Researcher: The target is D,D-heptose 1,7-bisphosphate phosphatase from Selenomonadaceae.

Target sequence: MVVILHTENKKAVFFDRDGTLNVDIHYLHRPEDFIWIEGAKEAIKYVNDRGYLAILVTNQSGIARGYYPEEDVRKVYDWMNAELARIGAHLDALFFCPHHPEGKAPVYTKVCDCRKPATGMIDRACEQYRIDRSKSYFVGDSDGDMECAKRAGLTGLPYKSGSLLACVKDRL

Starting minibinder: DYLSEMAEIIRELPPDPEIYRLMKRFYERQLEIKATGDKAAQRRHFKRALRARRRAVREYERRERRRR

Co-folded model of the target and the binder:
């Protein structure tokens, strides 16, 4: 049997947001409070230039806690893409989890399959974009990100400090 | 390095828009100074950022005590 190699399995780099792409603050939901981590925009451009999908995956429990609406997450994402476009870079998709088991808003207060380290956001991205997990990475700053990567069959790239570009460039 | 220390400091700030804007300006300037390679300037600016943060946090805490 001849396998036709024109069926694309894509490769992706998944990024956590808070503490990885932006300086982590309490419940960031407005573009004016966003501070890019050193080298973060350049890391995304590097990922773009190497033919990886760049996909944002973020827990946003502030929604469940009633601090801001889902729309604010989209507004920050759109603002991030406008900033990235200035250097010829982009994020390809956004996945976020608005849930928390101890939230205040009933529709968001639950145990779900998408809050990291659960893999639901990764699973939906891989289904939607036909992503080969074995060729794909997860860049994040927390133990929950690395556990999510492990469960999802991705190579975890822990970010601790310094330039995010340096972290990614040496590791793909 | 100083940028990583500033990021950690910013993570721990009280939820006050004025403090965040102040520290955002210091972070962005620190990044510019790092690009020059001038290590003495990096250290001086980081110390200025620490002093500015301490002052701003103390003022925030005074306001919060009066409000209560």
């Amino acid at each position: 049997m001849v396998v036709i190699l024109h069926t694309e399995n894509k490769k992706a780099v998944f990024f956590d947001r808070d503490g990885t792409l932006n300086v982590d603050i309490h419940y960031l939901h407005r573009p004016e409070d966003f501070i890019w981590i050193e080298g973060a925009k350049e890391a995304i451009k590097y990922v773009n230039d190497r033919g990886y999908l760049a996909i944002l995956v973020t827990n946003q429990s502030g929604i469940a806690r009633g601090y801001y609406p889902e729309e604010d997450v989209r507004k920050v994402y759109d603002w991030m893409n406008a900033e990235l476009a200035r250097i010829g870079a982009h994020l390809d998709a956004l996945f976020f989890c608005p849930h928390h088991p101890e939230g205040k808003a009933p529709v968001y207060t639950k145990v779900c399959d998408c809050r990291k380290p659960a893999t639901g956001m990764i699973d939906r991205a891989c289904e939607q974009y036909r992503i080969d997990r074995s060729k794909s990475y997860f860049v994040g700053d927390s133990d929950g990100d690395m556990e999510c990567a492990k469960r999802a069959g991705l190579t975890g790239l822990p970010y601790k400090s310094g330039s995010l570009l340096a972290c990614v460039k040496d590791r793909l | 390095d100083y940028l990583s220390e500033m990021a950690e400091i910013i993570r721990e700030l009280p939820p006050d828009p004025e403090i965040y804007r102040l520290m955002k300006r210091f972070y962005e300037r620190q990044l510019e100074i790092k690009a020059t390679g001038d290590k003495a300037a990096q250290r001086r600016h980081f110390k200025r950022a620490l002093r500015a943060r301490r002052r701003a946090v103390r003022e925030y805490e005074r306001r919060e005590r009066r409000r209560r």

Modeller: All structures and effects on binding here are computed predictions, not measurements.

Researcher: After changing tyrosine 20 and lysine 24 to phenylalanine, does the binder attach better?

Modeller: No, it is predicted to attach far less well. The original residues, on the binder's second helix, rest against the target's Ile25 and Ile35, respectively. The variant has no reliable placement, and the two effects cannot be separated.

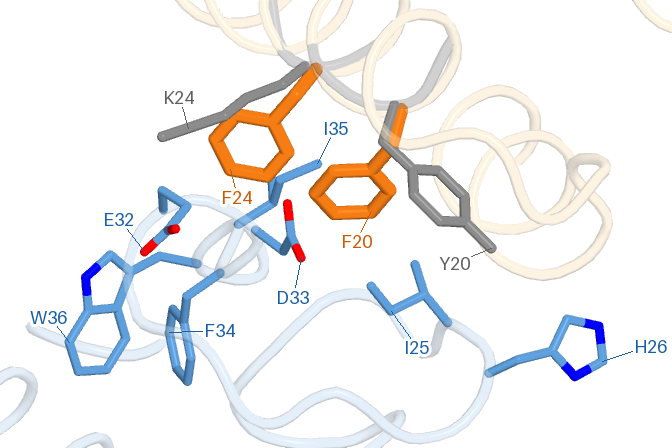
Phenylalanines 20 and 24 overlaid on the earlier pose near target Ile25 and Ile35, with old side chains gray, new ones orange and target residues blue. Throughout, dashed lines are the polar contacts of just the one model drawn; only those that persist from model to model count as bonds in the text.

Researcher: Would the serine 4 to aspartate variant bind the target better or worse than the starting design?

Modeller: Neither; predicted binding is about the same. This first-helix position keeps its hydrogen bond to the target's Gly162 backbone and adds contact with neighbouring Ser161, but binder Arg11 loses its salt bridge to target Asp24. These may cancel out. Serine stays.

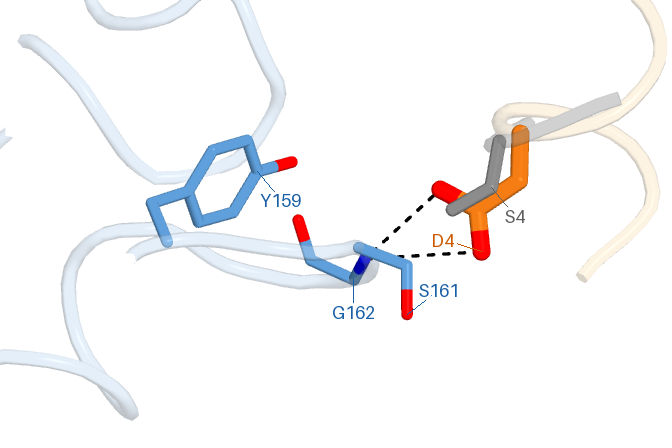
Serine 4 to aspartate, beside target Ser161 and Gly162.

Researcher: Is the variant with leucine 3 to valine and tyrosine 20 to asparagine stronger or weaker?

Modeller: Weaker, by prediction, with no dependable pose. Both changes shorten side chains that lay against the target, at Glu38 and Ile25 respectively, so either might cost packing.

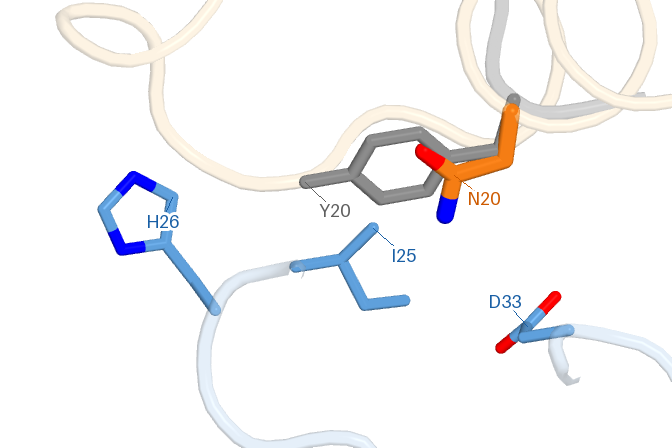
Tyrosine 20 to asparagine, overlaid on the earlier pose near target Ile25 and Asp33.

Researcher: If tyrosine 27 and lysine 34 both become phenylalanine, is the complex more or less stable?

Modeller: Far less stable in the model, and its arrangement is uncertain. Binder Tyr27 hydrogen-bonds to the backbone of target Glu38, while binder Lys34 forms a salt bridge with its side chain. Phenylalanine can do neither, though which loss matters more is unclear.

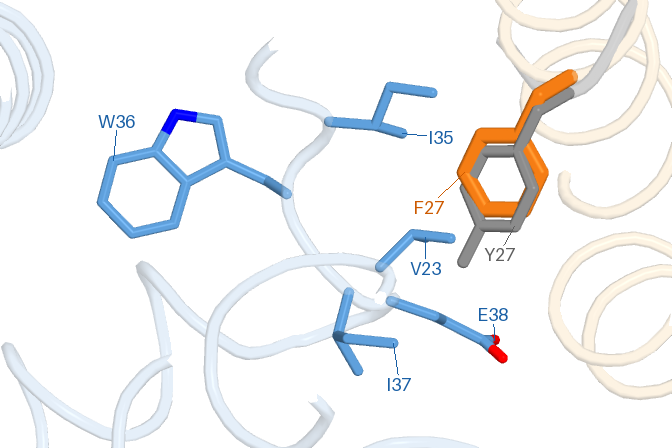
Tyrosine 27 to phenylalanine, overlaid on the earlier pose near target Val23, Ile35 and Glu38.

Researcher: Does lysine 24 to valine weaken the binder?

Modeller: Yes, predicted binding is much weaker, with no settled pose. Lysine's long chain lies against target Ile35. Short, branched valine may not reach it, and also suits helices less well.

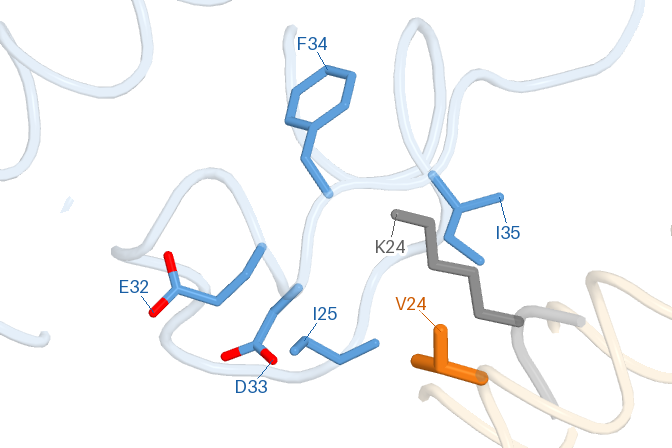
Lysine 24 to valine, near target Phe34 and Ile35.

Researcher: Does the binder attach better after arginine 11 to lysine?

Modeller: No, it is expected to attach about as before. This first-helix position trades its salt bridge with target Asp24 for contact with target His26, suggesting that the bridge is replaceable. The starting design remains the current lead.

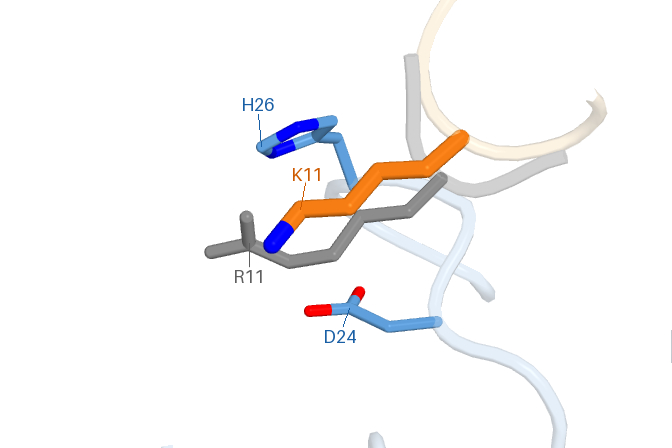
Arginine 11 to lysine, beside target Asp24 and His26.

Researcher: Would the tyrosine 20 to leucine variant bind better or worse than the current lead?

Modeller: Far better, as modelled. Leucine keeps the contact with target Ile25 and adds one with Asp33. Binder Lys24 gains hydrogen bonds to the target backbone at Glu32 and Phe34, and binder Arg11 gains a backbone hydrogen bond with target His26. A smaller hydrophobic side chain may let its neighbours settle closer. This becomes the current lead.

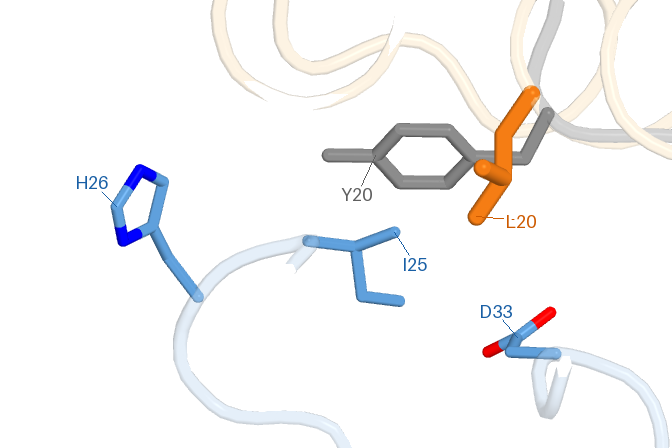
Tyrosine 20 to leucine, beside target Ile25, His26 and Asp33.

Researcher: Is the variant with alanine 7 to leucine and leucine 31 to phenylalanine stronger or weaker?

Modeller: Much weaker in the prediction, with no trustworthy placement. The original residues touch target Val23 and Glu38, respectively. Extra bulk at either position could crowd the interface.

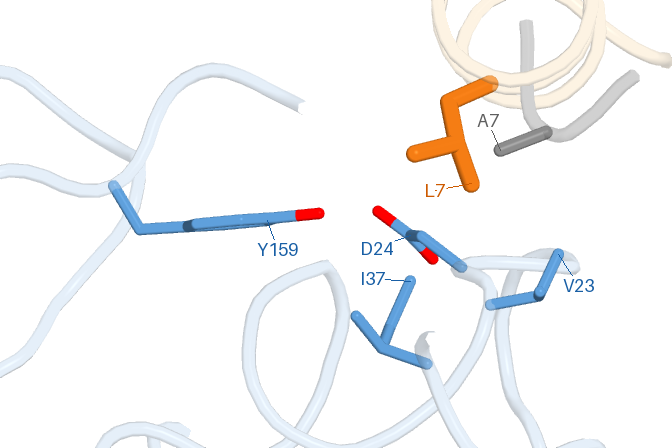
Alanine 7 to leucine, near target Val23 and Ile37.

Researcher: With leucine 3 to glycine and leucine 31 to valine, is the complex more or less stable?

Modeller: More stable, as computed. Both leucines touched target Glu38; valine still does, while glycine makes no lasting contact. Binder Asp1 gains a hydrogen bond to the target's Gly162 backbone, while binder Arg11 loses its salt bridge and backbone hydrogen bond. Less bulk near Glu38 may help, but neither change can be credited alone. Both join Leu20 in the current lead.

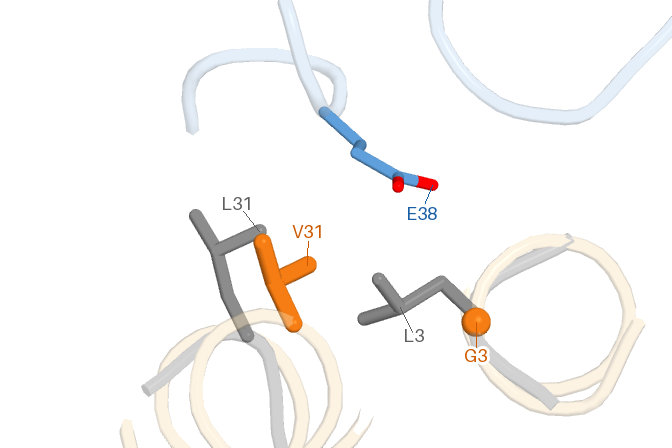
Leucine 3 to glycine and leucine 31 to valine, around target Glu38.

Researcher: Does tyrosine 27 to histidine weaken the binder?

Modeller: Yes, it is predicted to be far weaker, without a clear pose. From the second helix, tyrosine lies against target Val23 and Ile35 while bonding to the Glu38 backbone. Histidine, shorter and more polar, probably cannot do both jobs.

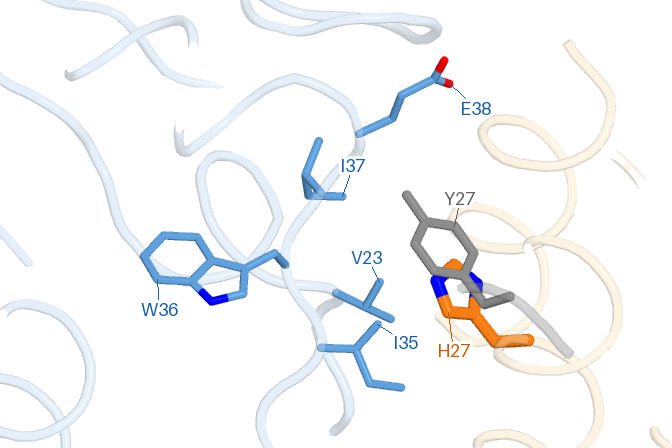
Tyrosine 27 to histidine, near target Val23, Ile35 and Glu38.

Researcher: After arginine 11 to tyrosine, does the binder attach better?

Modeller: No, far less well in the model, and its placement is uncertain. Even without the salt bridge, arginine rests against target Asp24 and His26. A rigid, neutral ring may suit that polar, acidic spot poorly.

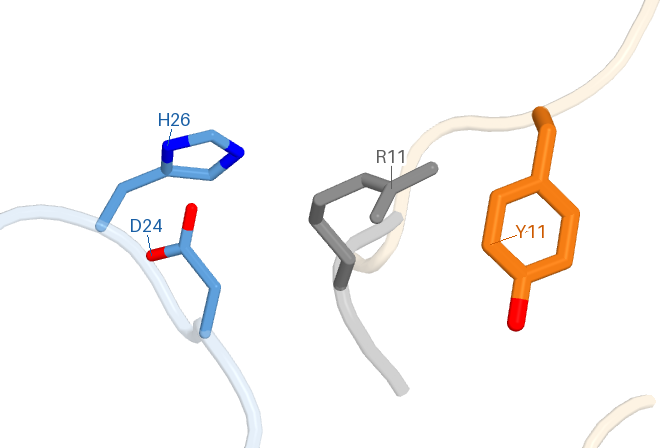
Arginine 11 to tyrosine, overlaid on the earlier pose near target Asp24 and His26.

Researcher: Would the tyrosine 27 to aspartate variant bind better or worse?

Modeller: Far worse, by prediction, with no reliable pose. The change removes the ring covering target Val23 and Ile35, and adds a negative charge that nearby Glu38 may repel.

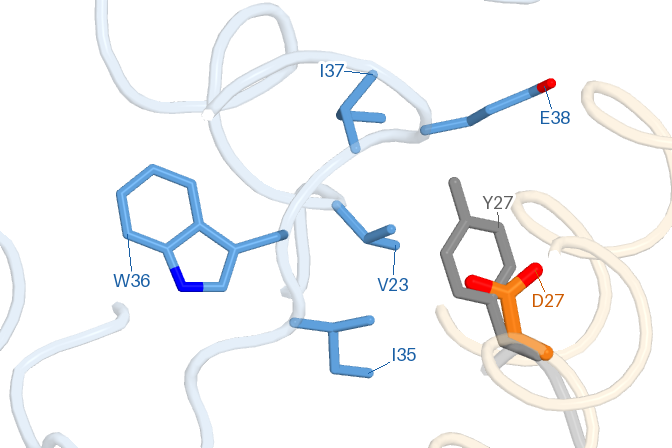
Tyrosine 27 to aspartate, overlaid on the earlier pose near target Val23, Ile35 and Glu38.

Researcher: Is the lysine 24 to tyrosine variant stronger or weaker than the current lead?

Modeller: Much weaker, as modelled, and it cannot be placed with confidence. Lysine runs along target Ile35 and donates a hydrogen bond to the Phe34 backbone. A stiff ring probably cannot copy that geometry.

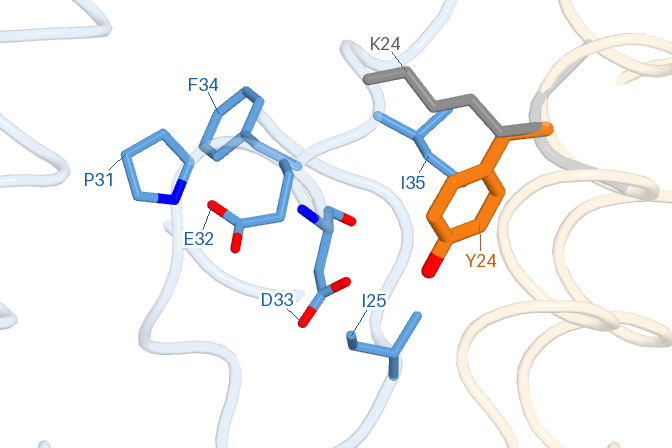
Lysine 24 to tyrosine, overlaid on the earlier pose near target Phe34 and Ile35.

Researcher: With arginine 11 to threonine, is the complex more or less stable?

Modeller: Far less stable by prediction, with no settled arrangement. Threonine is uncharged and probably too short to span target Asp24 and His26. Since lysine was tolerated earlier, length and positive charge may both matter.

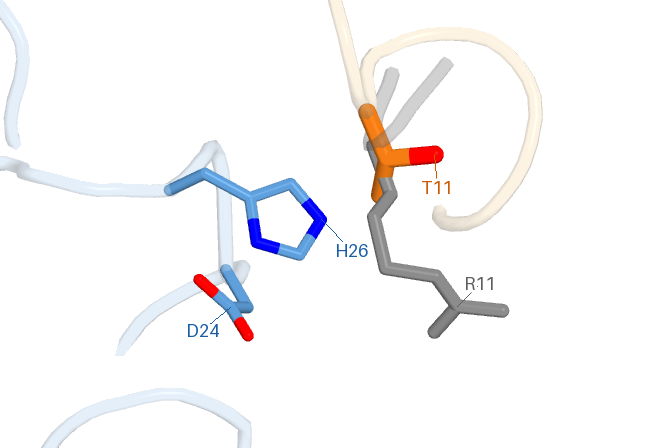
Arginine 11 to threonine, near target Asp24 and His26.

Researcher: Do isoleucine 10 to methionine and lysine 24 to arginine weaken the binder?

Modeller: Yes, expected binding falls sharply, leaving no dependable pose. Binder Ile10 sits against target Val23 and Ile35, and binder Lys24 also touches Ile35. The changes preserve hydrophobicity and charge, respectively, so shape may matter at one or both positions.

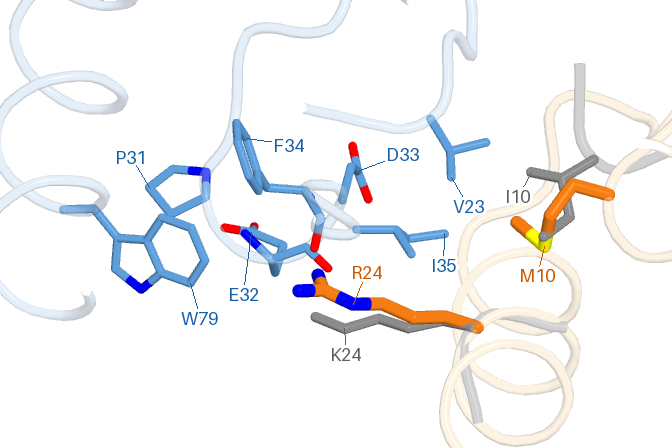
Isoleucine 10 to methionine and lysine 24 to arginine, overlaid on the earlier pose near target Val23, Phe34 and Ile35.

Researcher: Does the binder attach better after alanine 7 to leucine and arginine 11 to phenylalanine?

Modeller: No, it is predicted to attach far less well. Leucine touches target Ile37 as well as Val23, and phenylalanine keeps contact with target Asp24 and His26, adding a backbone hydrogen bond with the latter. But binder Asp1, Ser4 and Ile10 lose their links to target Gly162, Ser161 and Ile35, respectively. The local gains may come from displacing the first helix.

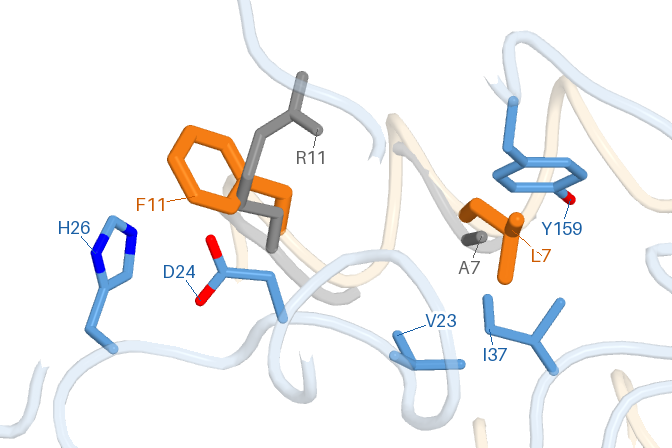
Alanine 7 to leucine and arginine 11 to phenylalanine, beside target Val23, Asp24, His26 and Ile37.

Researcher: Would the leucine 20 to serine variant bind better or worse?

Modeller: Far worse, as computed, with no clear placement. Small, polar serine probably cannot replace leucine against target Ile25 and Asp33, so shrinking this position seems useful only while hydrophobic packing survives.

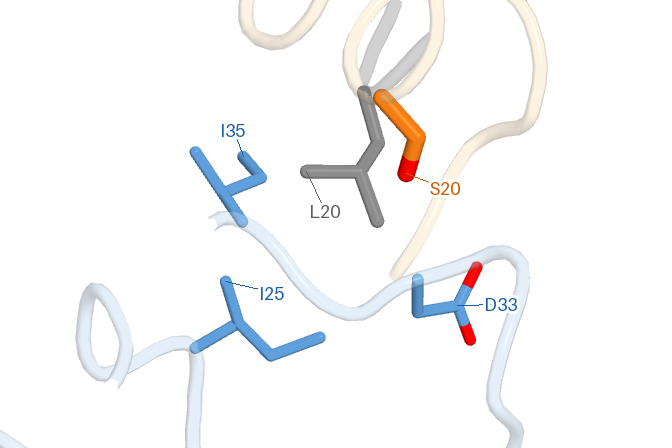
Leucine 20 to serine, overlaid on the earlier pose near target Ile25 and Asp33.

Researcher: Is the alanine 7 to glutamate variant stronger or weaker?

Modeller: Much weaker in the prediction, and its pose is uncertain. Alanine's methyl group meets target Val23, where a longer, charged side chain is probably hard to bury.

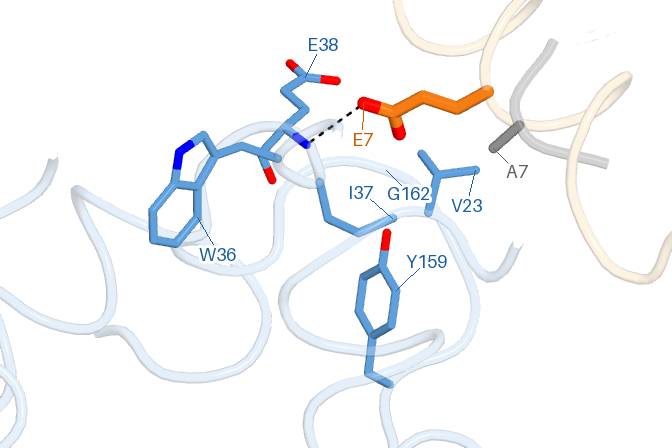
Alanine 7 to glutamate, near target Val23, Ile37 and Glu38.

Researcher: Which design is best overall, and what does this target want?

Modeller: The best carries leucine 3 to glycine, tyrosine 20 to leucine and leucine 31 to valine. It is predicted to bind far better than the start, with a confidently modelled interface.

Final sequence: DYGSEMAEIIRELPPDPEILRLMKRFYERQVEIKATGDKAAQRRHFKRALRARRRAVREYERRERRRR

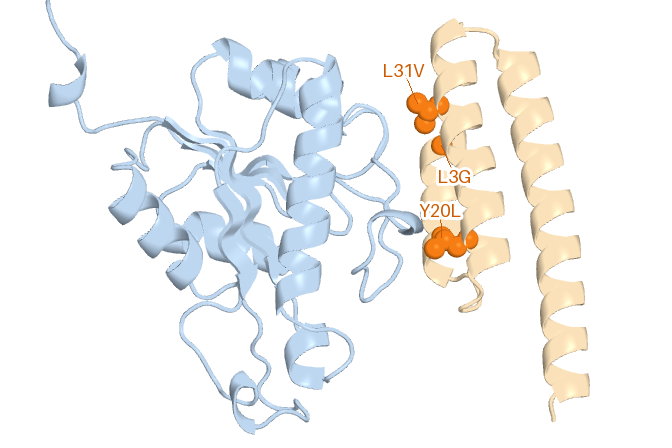
The final complex, with the target pale blue, the binder pale orange and side chains that differ from the start as orange spheres.

Modeller: The predictions favor covering the target's loop residues Val23, Ile25 and Ile35 with closely fitting binder side chains: small Ala7, aliphatic Ile10 and Leu20, and the Tyr27 ring. They also favor hydrogen bonds to the target's backbone, from binder Lys24 to Phe34, Tyr27 to Glu38, and Asp1 and Ser4 to Gly162. Binder position 11 appears to need a long, positive side chain. Near target Glu38, the favored design combines smaller residues at 3 and 31 with the salt bridge from Lys34, though none of these is tested alone.

The predictions argue against charge, and possibly bulk, at binder position 7, neutral replacements at 11, small polar residues at 20, and replacing Lys24 or Tyr27.